# Editing an antibody Fv against a Polyangiales peptidylprolyl isomerase

The target is a peptidylprolyl isomerase from Polyangiales, or possibly one domain of it.

Target sequence: MADAKRQRHPDEPAKITAKHILVKYAGAKKAPESVTRTREEGCLRAQEARSKLEQGASFADVVSEYSEEPGAKSREGSVGTIQRSDVVPQFADAAFELKPGEVSHVVETDYGFHVIMRTE

Starting Fv, numbered sequentially along each chain: VH: QVQLLESGGKLVKPGGSLRLSCAASGFTFSKYVMIWIRQAPGKGLEWISYINAKGNRKIYADSLMGRFTISRDNAKNSLYLQMNSLRTEDTAVYYCARDGTEDYGYGDVNIQLAHWGQGTLVTVSS VL: DIVMTQSPLSLPVTPGEPASISCRSSQSLKGELYPFNVEWYLQKPGQSPQLLIYLAQFRASGVPDRFSGSGSGTDFTLKISRVEAEDAGVYYCMQSRQFPLTFGGGTKVEIK

Backbone model:
Amino acid sequence: MADAKRQRHPDEPAKITAKHILVKYAGAKKAPESVTRTREEGCLRAQEARSKLEQGASFADVVSEYSEEPGAKSREGSVGTIQRSDVVPQFADAAFELKPGEVSHVVETDYGFHVIMRTE
Amino acid sequence: QVQLLESGGKLVKPGGSLRLSCAASGFTFSKYVMIWIRQAPGKGLEWISYINAKGNRKIYADSLMGRFTISRDNAKNSLYLQMNSLRTEDTAVYYCARDGTEDYGYGDVNIQLAHWGQGTLVTVSS
Amino acid sequence: DIVMTQSPLSLPVTPGEPASISCRSSQSLKGELYPFNVEWYLQKPGQSPQLLIYLAQFRASGVPDRFSGSGSGTDFTLKISRVEAEDAGVYYCMQSRQFPLTFGGGTKVEIK
Repeated sequence: MADAKRQRHPDEPAKITAKHILVKYAGAKKAPESVTRTREEGCLRAQEARSKLEQGASFADVVSEYSEEPGAKSREGSVGTIQRSDVVPQFADAAFELKPGEVSHVVETDYGFHVIMRTE
Repeated sequence: QVQLLESGGKLVKPGGSLRLSCAASGFTFSKYVMIWIRQAPGKGLEWISYINAKGNRKIYADSLMGRFTISRDNAKNSLYLQMNSLRTEDTAVYYCARDGTEDYGYGDVNIQLAHWGQGTLVTVSS
Repeated sequence: DIVMTQSPLSLPVTPGEPASISCRSSQSLKGELYPFNVEWYLQKPGQSPQLLIYLAQFRASGVPDRFSGSGSGTDFTLKISRVEAEDAGVYYCMQSRQFPLTFGGGTKVEIK
């Protein structure tokens, strides 16, 4: 992933508001025992979620179907307003380069695969 | 919809024992972490105990010094607190509370006390 | 144990005016993936506590949008944009980062 660790953009906002979908796999950090899919299957499932967003599915619906973050459904995937230091570097790098309304590529952290949307 | 009702609070003498109950309804009790919290008269809130959904992980405030035991009966939708060797400083309203999300077995704390019972008063006095 | 320190202890307010309550932790409450394990509760006179804000900034179900939460690290704030008479009571912050769960000492909001 060529852009996963690139230097902070000079015009990057201090804070953003974002939401995401988190797909887990067996062995990811804090994966529930019920998640048995492999890392490769997890990546493909996150790509499927991203494709549905590109095809016009609502973010809330895709969160409801795909996200394995606890409480994500009731927040519609929101992580709230964050600054770069509030989240892990891989998430921050992808999220802070987005314009409002943009959706990231599939991003891997120790927690699994993320599809991130900046809302503000 | 979600309802929690504590019962069993009464006046007891120092050194006595008392069992509190919390009856749950309006949700799938067996899927949620449950918490006991107390509030001494005119004082703030104090967490005292935690039990996971399965009932096999229990955590207690150190201030209890091993005198209290949390348990649950998922078939009866009931949470319990057995209190032994009661002291005057145990006088408080005791609340049961439910976490805001289902227990997926993560082991993370991340507790949001979204639902509280009305409380039951325990008075420990000579 | 993580100590939660609230200020002020007492907050008399005029209806319609803003209010702000501070909560400071003795240790960072920063999570690994998400920011902060801080909750806010309101205990109205004669009632059980009720959840207002979770994870520092999210309103619980049914909570009016005049309530907002913010903060990071060790410093957290609850704001009420325009206080109403029904907002009277004692406000508590709580950290849910680690056991033991610990509450602030409370802030009593009184309507003048």

None of these antibodies has been made or assayed, so all structures and binding outcomes are computed predictions.

1. The first design changes light-chain Gln57 to Asn in CDR-L2, and predicted binding is weaker. In the parent, here the starting Fv, glutamine lies against target Gly80 and hydrogen-bonds to the backbone of Thr81 on the same strand. Asparagine keeps the amide but is one carbon shorter, so it may fall short of that backbone, although the edited complex cannot be modelled reliably. Gln57 stays.

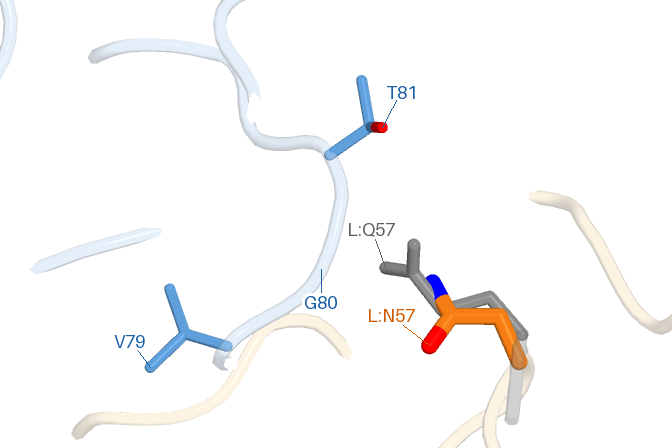
Light-chain Gln57 to Asn, with the old side chain in gray, the new one in orange, and target Val79, Gly80 and Thr81 in blue. Each close-up shows one of several predicted models, with close polar atoms joined by dashes; the text follows the consensus of the predictions, so the two can differ.

2. Light-chain Glu32 to Asp, in CDR-L1, gives a predicted gain. Glutamate forms a salt bridge with target Lys29 and both touches and hydrogen-bonds to target Tyr111. Aspartate gives up those polar bonds and rests against target Lys30 and Tyr111. The shorter acid may fit this spot more comfortably, though the contacts alone do not explain the gain. This design becomes the parent.

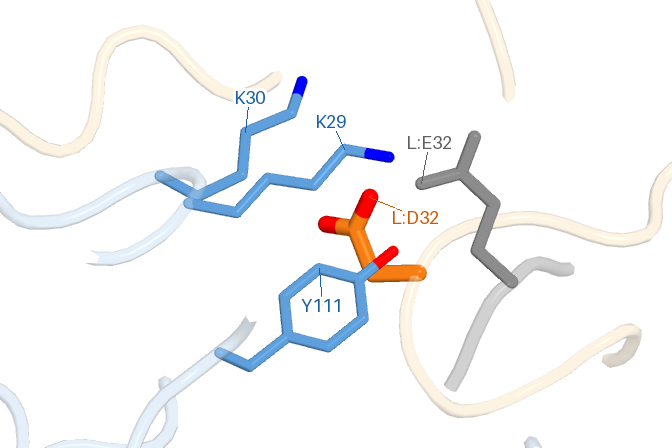
Light-chain Glu32 to Asp, beside target Lys29, Lys30 and Tyr111.

3. With heavy-chain Thr101 to Ile, in CDR-H3, predicted binding is stronger. Threonine only grazes target Gly71, whereas isoleucine meets Pro70 in the same loop. Reaching the proline ring seems to outweigh losses elsewhere: heavy-chain Tyr106 leaves target Pro32, light-chain Asp32 leaves target Lys30, and light-chain Tyr34 loses a hydrogen bond to target Arg75. Ile101 is carried forward.

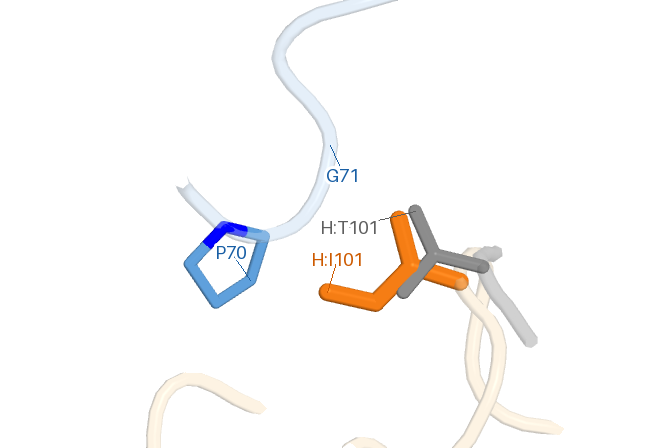
Heavy-chain Thr101 to Ile, beside target Pro70 and Gly71.

4. Changing light-chain Phe36 to Arg in CDR-L1 brings a large predicted loss. Phenylalanine leans on target Asp86, while arginine forms a salt bridge with it and hydrogen-bonds to the backbone of target Thr81. Other contacts appear too, but light-chain Leu33, Tyr34 and Leu55 lose their packing against target His114, Glu69 and Arg75, respectively. In this parent, the new polar bonds may come at the expense of the surrounding fit. The edit is dropped.

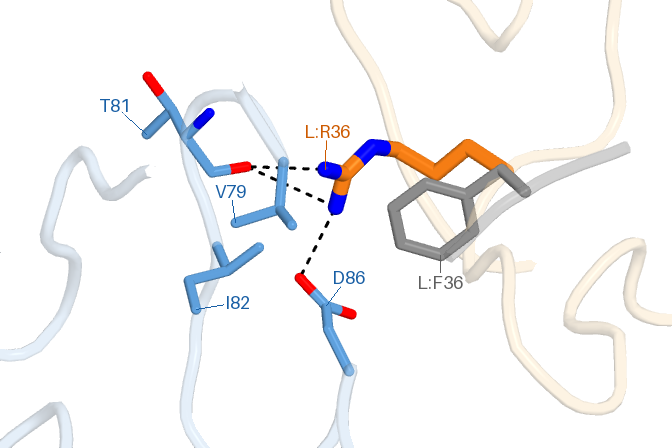
Light-chain Phe36 to Arg, with target Val79, Thr81, Ile82 and Asp86.

5. This design pairs heavy-chain Asp108 to Pro in CDR-H3 with light-chain Leu55 to Tyr in CDR-L2. Predicted binding is much weaker. Aspartate forms a salt bridge with target Lys30, whereas proline makes no lasting contact. Tyrosine, like leucine, lies against target Arg75. The lost charge pair and proline's restricted backbone are plausible causes, but the bulkier tyrosine cannot be ruled out. Neither edit is kept.

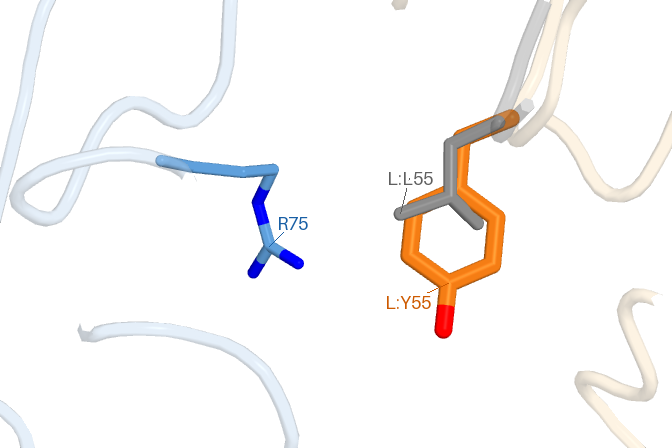
Light-chain Leu55 to Tyr, beside target Arg75.

6. Light-chain Tyr34 to Glu in CDR-L1 and light-chain Phe58 to Asp in CDR-L2 together produce a large predicted loss. In the parent, Tyr34 touches target Glu69, and Phe58 covers target Arg75, Ser78, Val79 and Gly80. The new design has no dependable modelled pose. Removing both rings probably sacrifices buried surface, and Glu34 could repel target Glu69, but the two edits cannot be separated. The parent stands.

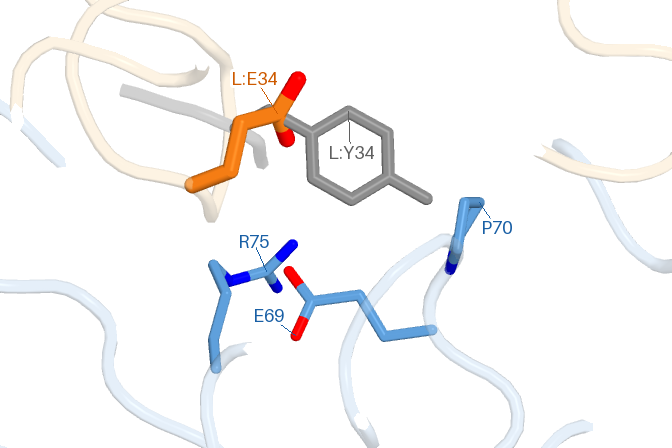
Light-chain Tyr34 to Glu, with target Glu69, Pro70 and Arg75.

7. Light-chain Leu55 to Gln weakens predicted binding. Leucine sits against target Arg75, a helix residue whose long side chain offers nonpolar surface as well as charge. Glutamine does not hold that contact, and a hydrogen bond gained between light-chain Tyr34 and the same arginine apparently fails to compensate. Leu55 is retained.

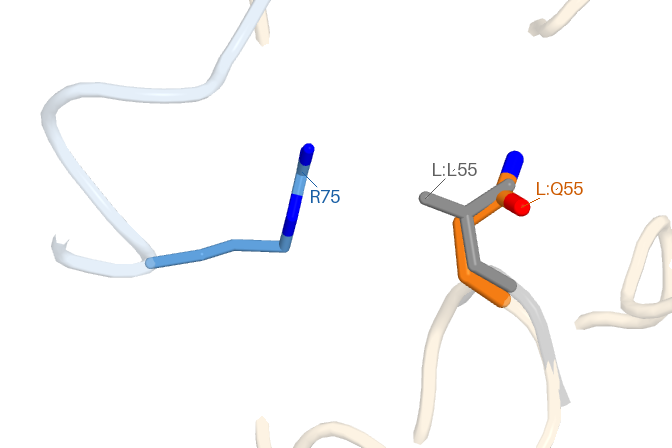
Light-chain Leu55 to Gln, beside target Arg75.

8. Two neighboring CDR-L1 edits, light-chain Tyr34 to Trp and Pro35 to Lys, yield a predicted gain. Tryptophan keeps tyrosine's contact with target Glu69, adds a hydrogen bond to it, and spreads onto target Arg75 and Val79. Lysine replaces proline's faint contact with target Val79 and Asp86 with a salt bridge to Glu69. Light-chain Asp32 also returns to target Lys30, and heavy-chain Tyr106 to target Pro32. Both a broad ring with a hydrogen-bond donor and a positive charge plausibly suit the area around Glu69, so the credit cannot be divided. Both edits enter the parent.

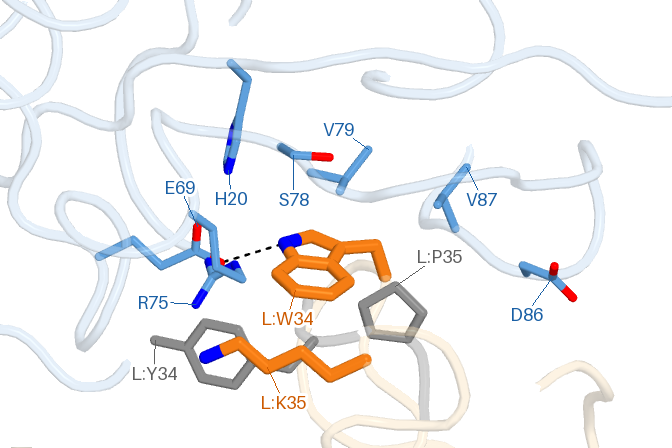
Light-chain Tyr34 to Trp and Pro35 to Lys, among target residues including Glu69, Arg75, Val79 and Asp86.

9. Heavy-chain Asn110 to Asp in CDR-H3 is combined with light-chain Phe36 to Arg, and predicted binding is stronger. Neither residue at heavy-chain position 110 consistently touches the target. Arg36 again bonds to target Asp86 and the Thr81 backbone, and this time it also lies against Asp86. Light-chain Leu33 gains a backbone-to-backbone hydrogen bond with target Val88, and light-chain Ser72 bonds to target Gln83, while light-chain Lys35 loses its salt bridge. The contrast with design 4 may reflect the new neighbors Trp34 and Lys35, an indirect effect of Asp110, or both. The pair is carried forward.

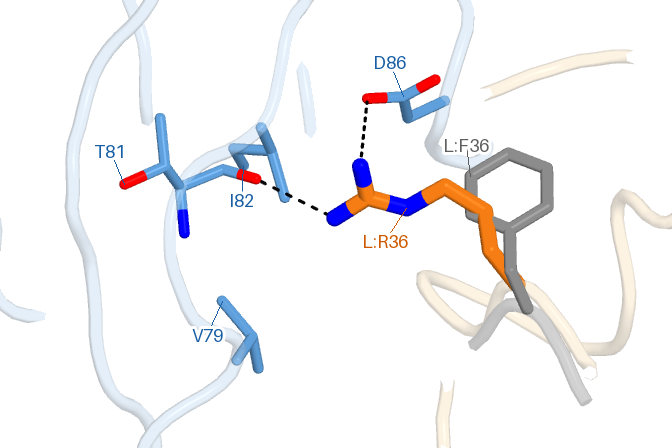
Light-chain Phe36 to Arg, near target Val79, Thr81, Ile82 and Asp86.

10. Heavy-chain Tyr104 to Arg, in CDR-H3, leaves predicted binding about the same. The tyrosine ring rests on target Pro32 and Pro70, while arginine merely brushes Pro32. Light-chain Lys30 also loses its packing against target Asp86. These contacts seem to contribute little, and the parent is unchanged.

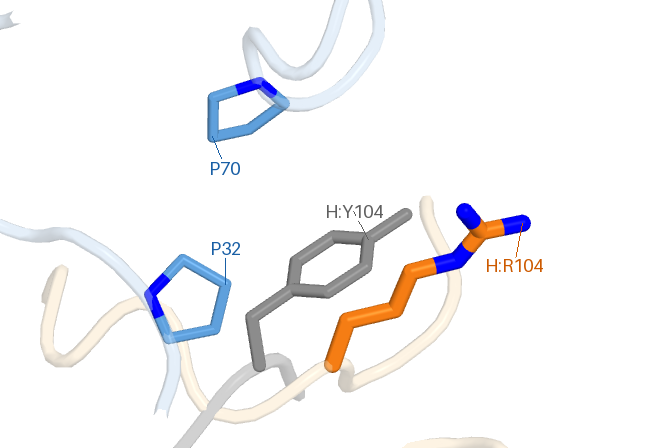
Heavy-chain Tyr104 to Arg, with target Pro32 and Pro70.

11. At the same position, heavy-chain Tyr104 to Asn makes no appreciable difference to predicted binding. The small amide keeps only a glancing contact with target Pro70. Since two quite different side chains can replace the ring, its contact with the prolines is probably dispensable. Tyr104 stays.

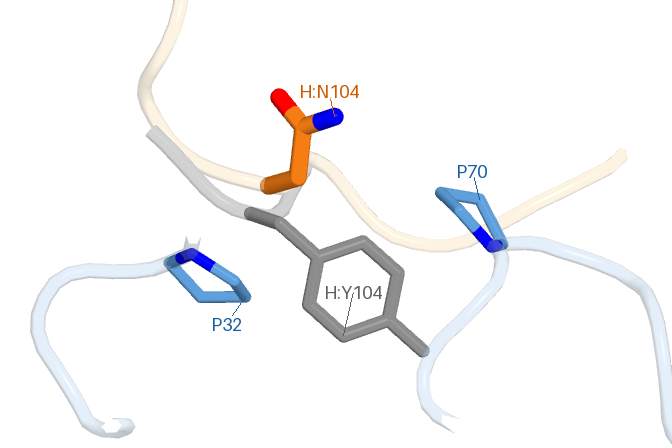
Heavy-chain Tyr104 to Asn, with target Pro32 and Pro70.

12. After heavy-chain Ile101 to Asn, predicted binding is essentially unchanged. Both side chains sit against target Pro70, which the original threonine does not. Read alongside design 3, this suggests that meeting the proline matters more here than being hydrophobic. The parent keeps isoleucine.

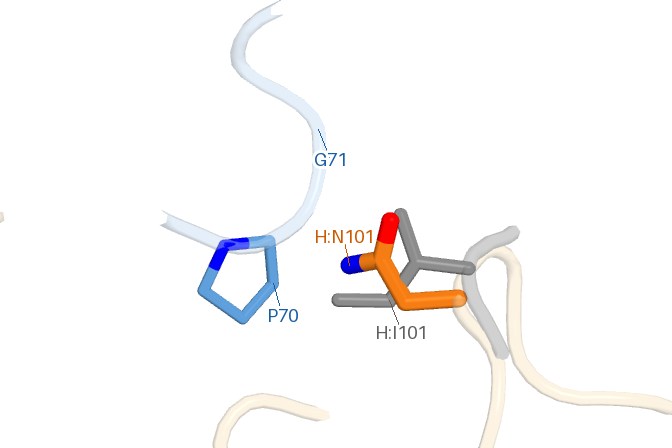
Heavy-chain Ile101 to Asn, beside target Pro70 and Gly71.

13. Heavy-chain Tyr106 to Phe, also in CDR-H3, is predicted to be roughly neutral. Tyrosine touches target Lys30 and Pro70. Without the hydroxyl, the ring stays on Lys30 and trades Pro70 for target Ala31 and Pro32, apparently an even exchange. The edit is not adopted.

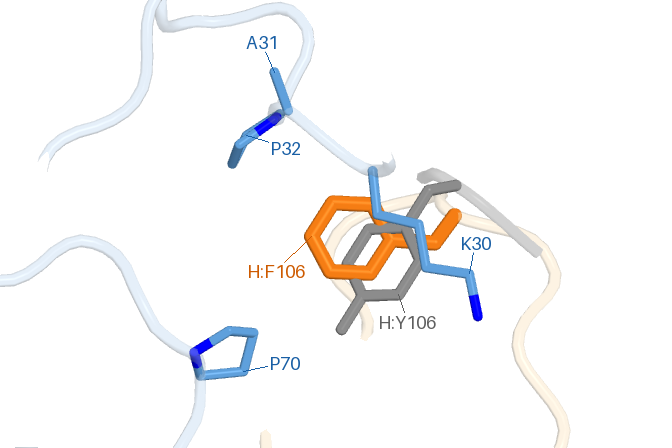
Heavy-chain Tyr106 to Phe, with target Lys30, Ala31, Pro32 and Pro70.

14. Heavy-chain Tyr106 to Gly gives neither a clear predicted gain nor a loss. With the side chain gone, the contact with target Pro70 disappears and only a trace of the one with target Lys30 remains. A ring can evidently sit in a modelled interface without contributing much to it. Tyr106 remains in the parent.

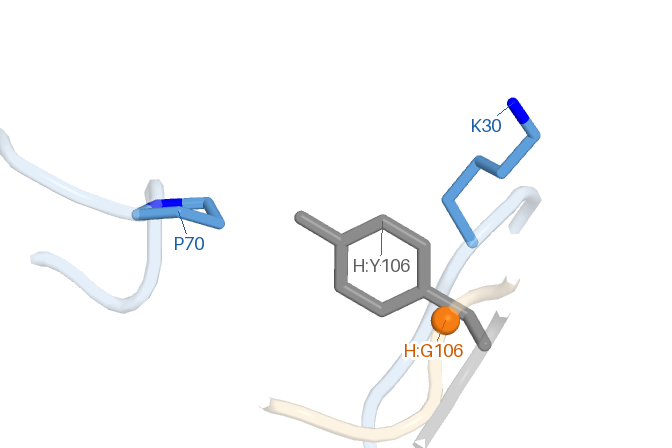
Heavy-chain Tyr106 to Gly, with target Lys30 and Pro70.

15. Light-chain Leu33 to Pro, together with the reversion of light-chain Arg36 to Phe, results in a predicted loss. Proline preserves the backbone bond to target Val88 and touches Val88 and Tyr111, but no longer reaches target His114. Phenylalanine still lies against target Asp86, without the salt bridge or the bond to Thr81. Light-chain Asp32 also loses its salt bridge to target Lys30 and its hydrogen bond to Tyr111, while light-chain Arg97 comes near that like-charged lysine. Either edit could be responsible, and both are discarded.

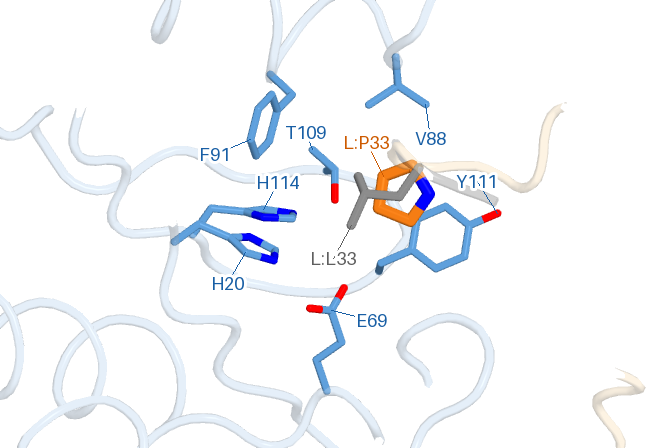
Light-chain Leu33 to Pro, among target residues including Val88, Tyr111 and His114.

The best overall is design 9, whose predicted binding is much stronger than that of the starting Fv and whose interface is modelled with confidence. It carries heavy-chain Thr101 to Ile and Asn110 to Asp, plus light-chain Glu32 to Asp, Tyr34 to Trp, Pro35 to Lys and Phe36 to Arg.

Final sequence: VH: QVQLLESGGKLVKPGGSLRLSCAASGFTFSKYVMIWIRQAPGKGLEWISYINAKGNRKIYADSLMGRFTISRDNAKNSLYLQMNSLRTEDTAVYYCARDGIEDYGYGDVDIQLAHWGQGTLVTVSS VL: DIVMTQSPLSLPVTPGEPASISCRSSQSLKGDLWKRNVEWYLQKPGQSPQLLIYLAQFRASGVPDRFSGSGSGTDFTLKISRVEAEDAGVYYCMQSRQFPLTFGGGTKVEIK

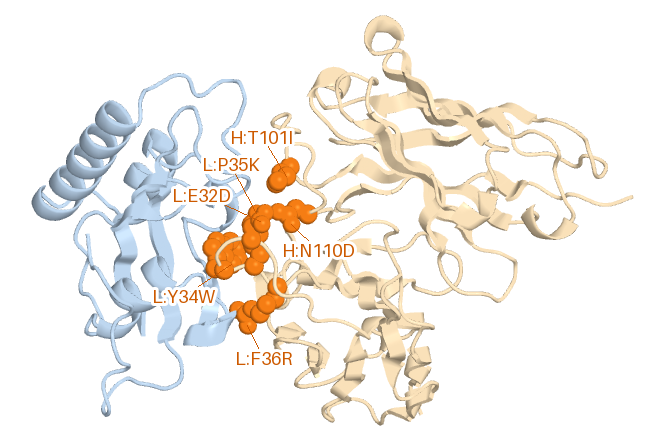
The final complex, with the target in pale blue, the binder in pale orange, and side chains that differ from the start as orange spheres.

Against this target, the predictions favor an interface carried mainly by the light chain. In CDR-L1 they favor a short acid at 32 beside target Lys30 and Tyr111. On the evidence of paired edits, they also favor leucine at 33 against target Tyr111 and His114, and tryptophan at 34 across target Glu69, Arg75 and Val79, accompanied by lysine at 35. Arginine at 36 pairs with target Asp86, but is favored only in the setting that includes light-chain Trp34 and Lys35 and heavy-chain Asp110.

In CDR-L2, the predictions favor nonpolar leucine at 55, an amide at 57 long enough to reach the backbone of target Thr81, and probably an aromatic ring at 58 over target Arg75 and Ser78 through Gly80. The heavy chain is more permissive: position 101 benefits from a side chain that meets target Pro70, while 104 and 106 tolerate losing their rings. The changes to avoid are shortening light-chain Gln57, making light-chain Leu55 a polar amide, replacing the light-chain rings at 34 and 58 together with acids, and the pairs of edits that put proline at light-chain 33 or heavy-chain 108.